The target is adenine phosphoribosyltransferase from Halobacteria.

Target sequence: MEYSYYHRRLNTDAVGRYDVTPLFADPGVFDNLVTDVGRPAPGDCTHVAGVEALGLVLGAAVARDLGCGFVPVRKGGKFPLRDEDLHRRQLTDYSGRTKTLELARELVGEGDRVFVVDDWIETGAQMWAAAHLVEDAGASVAGVSVLRAHRDERTRDLFERYDVSSIG

Starting minibinder: SKLSEYSEEEQKRIKEVAELLKKLVEQLKKKEPKDEEEHERKYFLIRGGEFLIIDYKDGLPYPKFMENIKKAIEKLLQ

Predicted structure:
């Protein structure tokens, strides 16, 4: 499907950003979305990583559709694990505050090819941290895929380092 | 493009709101928040406003959402 198919189905009666959850609730739209987000995945992918919050939903569905394992990338403090059981990466958000993303150790490693999924790329800071967490675990990033990505100065380095696909 | 789906009058209104939104976002960036709740609201609205400016440039505006963000920023600037 073209991006306009998804864009016209977003809930825009919202504040701060669009509400993308209607794309999950309609079974036909969700099936199309999972297929379209998963299509760029190389055939040698072993896992899909999904980025909290909505990338967990979309990423898990994409992993299932591709026959891959799924690994969550979560916000700091959400895993019930000790520090030595986690990879961590920090990022600076829009407000200038430090945020943390985490990946549990031992889920992926050398030889694994990980496809990283989220709903949106804006500044690229969150996806950069998530992709580097995959590499910190010893795996390689097979690609990145999202519903929509902003392509500007802030995201340039992300697109130069990783194979990033977006529907829009 | 989505913009071409609007009448000429609507397209003019969308452009006017987008230009005003740019000014409001820049003005909001200069305002010091009084507490943590206002800090979060400020940056939530800055993010939303900049997002909509990108959508306008890409031909993907949502006029009602743009008006909602404009009003929220105006209220915070009072």

All structures and binding effects described here were predicted by computation, and none was measured.

D55W, in the binder's second helix, ranked worse than the starting design. Asp55 had formed a salt bridge with target Arg148 and lain against target Tyr18, hydrogen bonding to it. The variant could not be placed reliably on the target, but a bulky, neutral indole probably cannot replace those polar contacts. The starting design remained the parent.

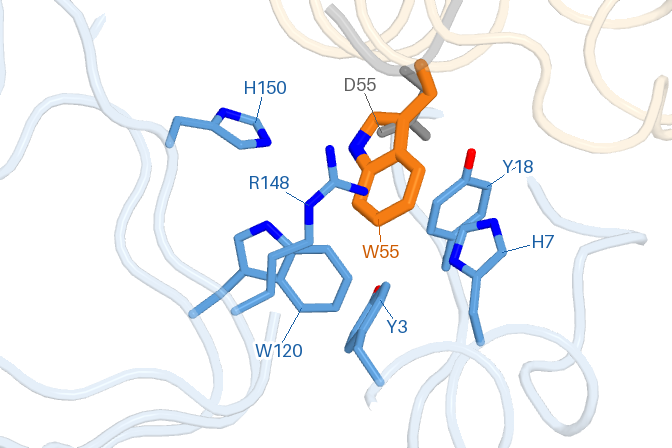
D55W overlaid on the parent's pose near target Tyr18 and Arg148, with the old side chain gray, the new one orange and target residues blue. Only one of the repeated predictions is pictured each time, with dashes for its possible hydrogen bonds; some don't hold up in repeat predictions, and the text doesn't count them.

H39Y, earlier in the same helix, was disfavored by the calculation. His39 had rested against target Arg97 and hydrogen bonded to it. The larger tyrosine may have disturbed that pairing, though the model gave no dependable pose to check. His39 stayed.

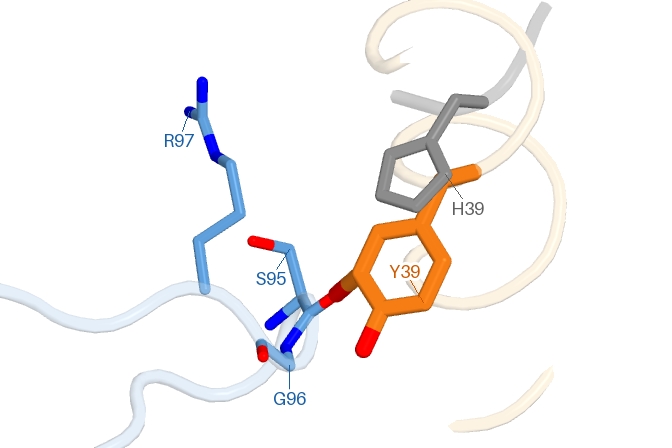
H39Y beside target Ser95, Gly96 and Arg97.

With F65Q, in the third helix, the modelled interaction got much stronger. Phe65 had covered target Thr12 and the loop from Ala14 to Tyr18, whereas Gln65 only grazed Thr12. Losing contacts does not by itself explain a gain. Possibly the ring crowded this loop, and a flexible, polar side chain suited its exposed backbone better. This variant became the parent.

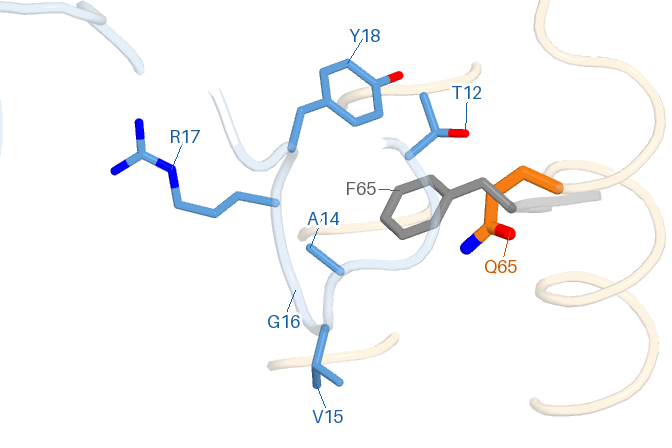
F65Q against target Thr12 and the loop from Ala14 to Tyr18.

F44A, in the second helix, ranked better and was carried forward too. Phe44 had leaned on target Val15, while alanine made only glancing contact with target Val15, Gly16 and Tyr94. Elsewhere, binder Glu40 gained a salt bridge to target Arg97. Removing another large ring beside the same loop may have let the helix settle more comfortably.

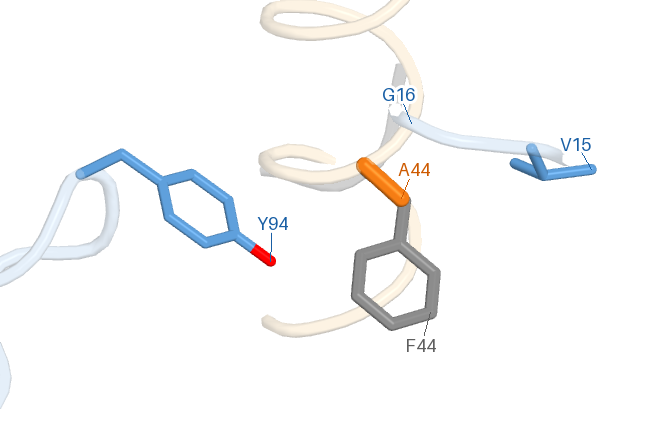
F44A near target Val15, Gly16 and Tyr94.

G48Q, one helical turn along, left the ranking essentially unchanged. Gly48 had shared a backbone hydrogen bond with target Gly16. Glutamine instead sat against Gly16 and bonded to the backbone of target Thr12, apparently an even trade. The parent kept its glycine.

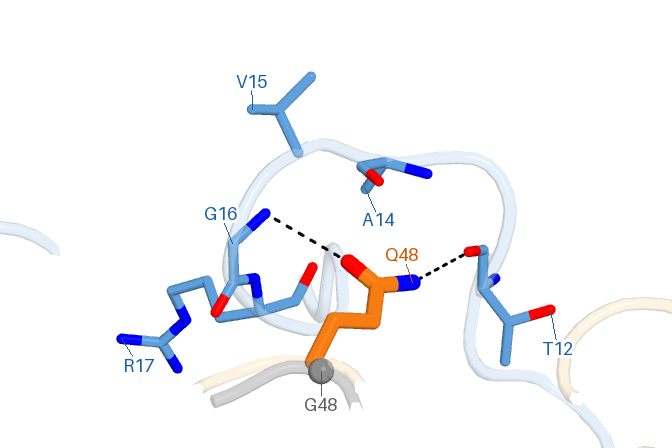
G48Q with target Thr12 and Gly16.

H39Y, now made on the parent carrying F65Q+F44A, ranked about level with it and was not adopted. Here His39 only brushed target Ser95 and Arg97, while tyrosine hydrogen bonded to the Ser95 backbone and lay against Arg97. Binder Ala44 also gained a backbone hydrogen bond with target Gly16. Histidine had less to lose in this parent, which may be why the same substitution had cost more before.

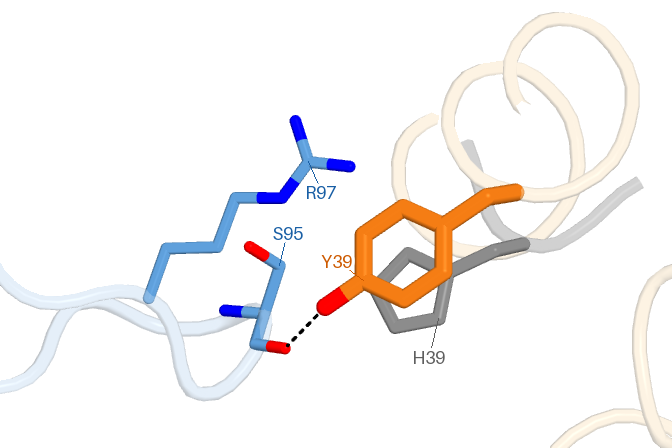
H39Y next to target Ser95 and Arg97.

R47N, in the middle of the second helix, made the design far less likely to bind, by the model. Arg47 had formed a salt bridge with target Glu122 and stretched along target Gly16, Arg17 and Tyr94. The short, neutral asparagine hardly reached these surfaces, and binder Asp55 lost its contact with target His7. Arginine's length and charge seem to outweigh any repulsion from nearby Arg17, and it was retained.

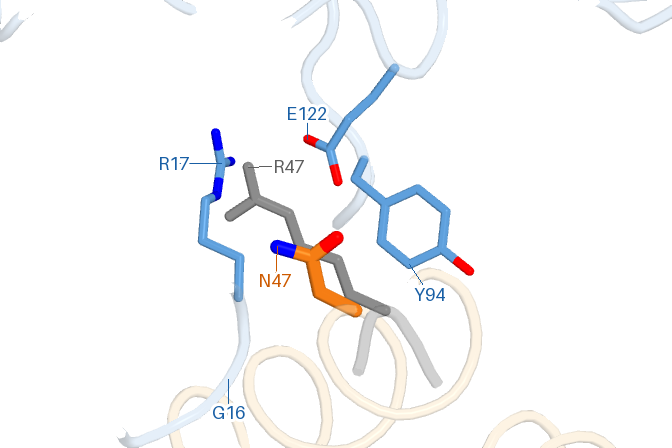
R47N among target Gly16, Arg17, Tyr94 and Glu122.

R47P ranked far below the parent as well. No trustworthy pose emerged, so the reason is an inference. Proline cannot pair with target Glu122 as arginine did, and, lacking a backbone NH, it may also have distorted the helix that carries most of the interface.

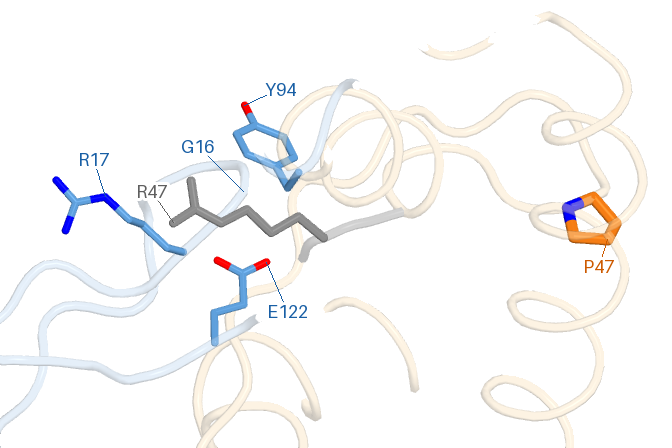
R47P overlaid on the parent's pose near target Arg17, Tyr94 and Glu122.

Y62P, in the binder loop between the second and third helices, weakened the modelled interaction and was dropped. Tyr62 had hydrogen bonded to both the side chain and the backbone of target His7, nestling among His7, Thr12 and Tyr18. Proline only skimmed the latter two, and binder Leu60 lost its backbone hydrogen bond to His7. A new contact between binder Gln65 and target Asp13 apparently did not compensate.

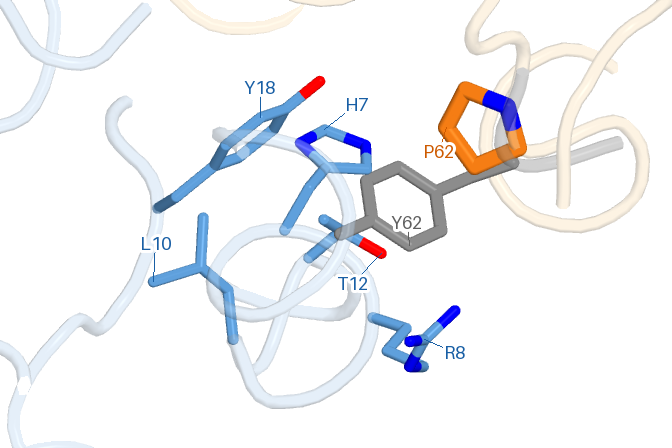
Y62P with target His7, Thr12 and Tyr18.

The calculation neither favored nor disfavored Y62N. Asparagine gave up the tyrosine's contacts but hydrogen bonded to target Thr12 and Asp13. Binder Gln65 gained packing and a hydrogen bond at Asp13, and binder Ile69 met target Val15. Against that, binder Leu52 lost contact with target Tyr18, and the bond from binder Leu60 to target His7 disappeared again. A different polar network seems to have made up for the old one, which proline could not manage. The parent kept Tyr62.

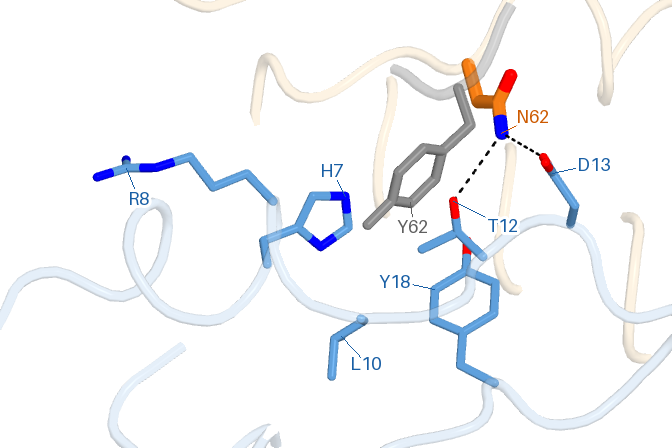
Y62N near target His7, Thr12, Asp13 and Tyr18.

L60Y, in the same loop, ranked worse. Like leucine, tyrosine contacted target Tyr3 and His7 and bonded to His7 through its backbone, and it also reached target Ser4. Binder Asp58 gained packing against target Arg148, but farther away binder Tyr43 came off target Tyr94, and binder Arg47 came off target Gly16 and Arg17. The larger ring may have shifted the binder at the expense of the second helix. Leu60 was retained.

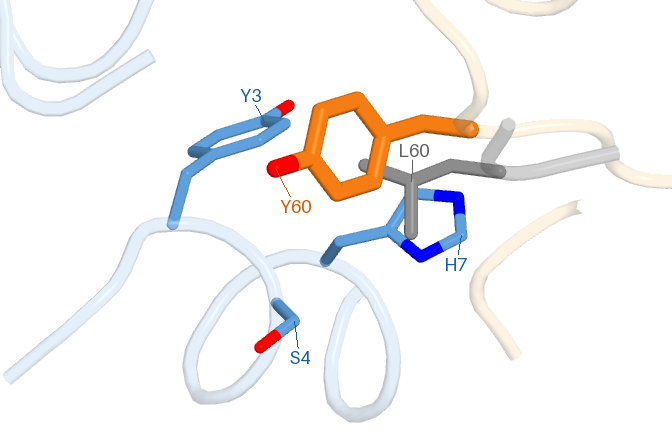
L60Y beside target Tyr3, Ser4 and His7.

K2I, in the binder's N-terminal loop, was favored by the calculation and joined the parent. Lys2 had scarcely reached target Ser4. Isoleucine fitted against Ser4, His7 and Arg8 on the target helix, and binder Glu5 gained a salt bridge with Arg8. A branched hydrophobic side chain plausibly suits this helix face better than a positive charge close to an arginine.

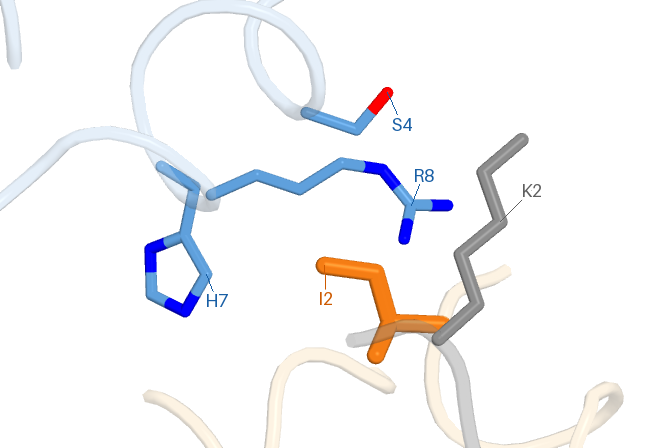
K2I against target Ser4, His7 and Arg8.

On this new parent, Y62A made the modelled interaction much weaker. Alanine held no consistent contact in place of tyrosine's packing and hydrogen bonds. Binder Ile2 also lost target Ser4 and His7, and binder Leu60 lost its bond to His7, although binder His39 picked up target Ser95. This suggests that Tyr62, which stayed, helps organize several contacts around target His7.

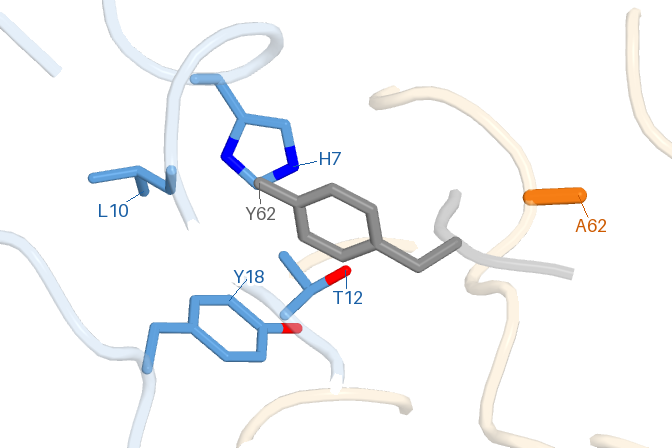
Y62A with target His7, Leu10, Thr12 and Tyr18.

D55Q was strongly disfavored by the calculation and was discarded. In the parent, Asp55 touched target His7 and Tyr18, hydrogen bonded to Tyr18 and paired with target Arg148. The variant's placement was too uncertain to interpret. Since both polar glutamine and bulky tryptophan fell short here, the site probably needs the negative charge, the short reach, or both.

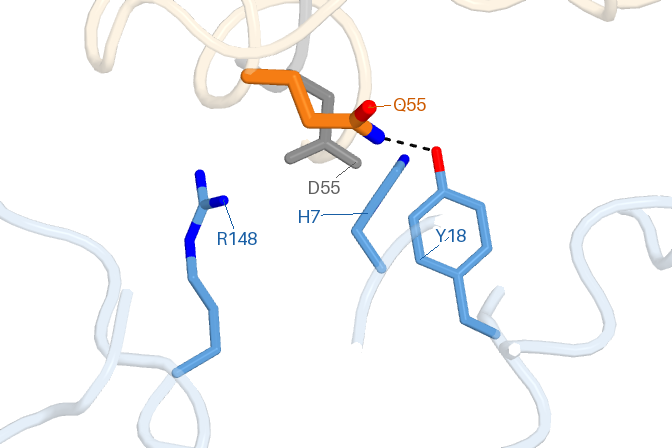
D55Q near target His7, Tyr18 and Arg148.

Y62S ranked far worse, leaving the parent unchanged. Serine made only faint contact with target His7 and Thr12. Binder Asp55 lost its contact with His7, and binder Gln65 lost a hydrogen bond to the Thr12 backbone. Serine has a hydroxyl, but it is presumably too short to make the bonds that either tyrosine or asparagine made.

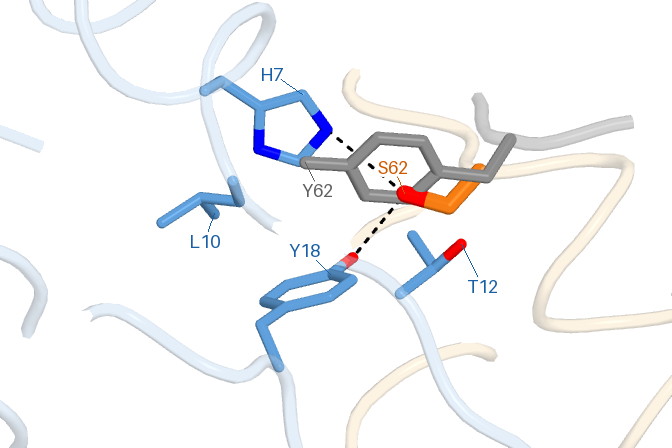
Y62S among target His7, Leu10, Thr12 and Tyr18.

The best design overall was K2I+F44A+F65Q, which ranked far better than the start and had a confidently predicted interface.

Its sequence: SILSEYSEEEQKRIKEVAELLKKLVEQLKKKEPKDEEEHERKYALIRGGEFLIIDYKDGLPYPKQMENIKKAIEKLLQ

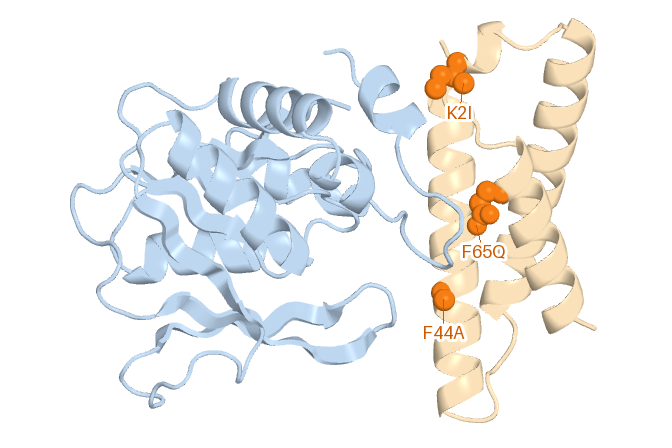
The whole final complex, with the target pale blue, the binder pale orange and the side chains of K2I+F44A+F65Q as orange spheres.

Against this target, the predictions favor a binder helix that meets charged residues with opposite charges. The clearest cases are a long, positive Arg47 reaching target Glu122 and a short, acidic Asp55 engaging target Arg148 and Tyr18, since every replacement tried at either position ranked lower. Binder Glu36, Glu50 and Asp58 paired with target Arg97, Arg154 and Arg148, respectively. Binder Tyr43 lay on target Tyr94, and binder Phe51 on target Tyr18, Trp120 and His150, though none of these five positions was varied.

Around target His7, the predictions favor hydrophobic isoleucine over lysine at binder position 2, leucine over tyrosine at 60, and a side chain at 62 that can reach hydrogen bonding partners. Tyrosine did that, and asparagine matched it before K2I was added, whereas proline, alanine and serine were disfavored. Beside the target loop from Thr12 to Tyr18, they favor avoiding phenylalanine at binder positions 44 and 65. The preferred residues there are a small alanine at 44 and a polar glutamine at 65, which in the final model hydrogen bonded to the backbone of target Thr12 and Ala14.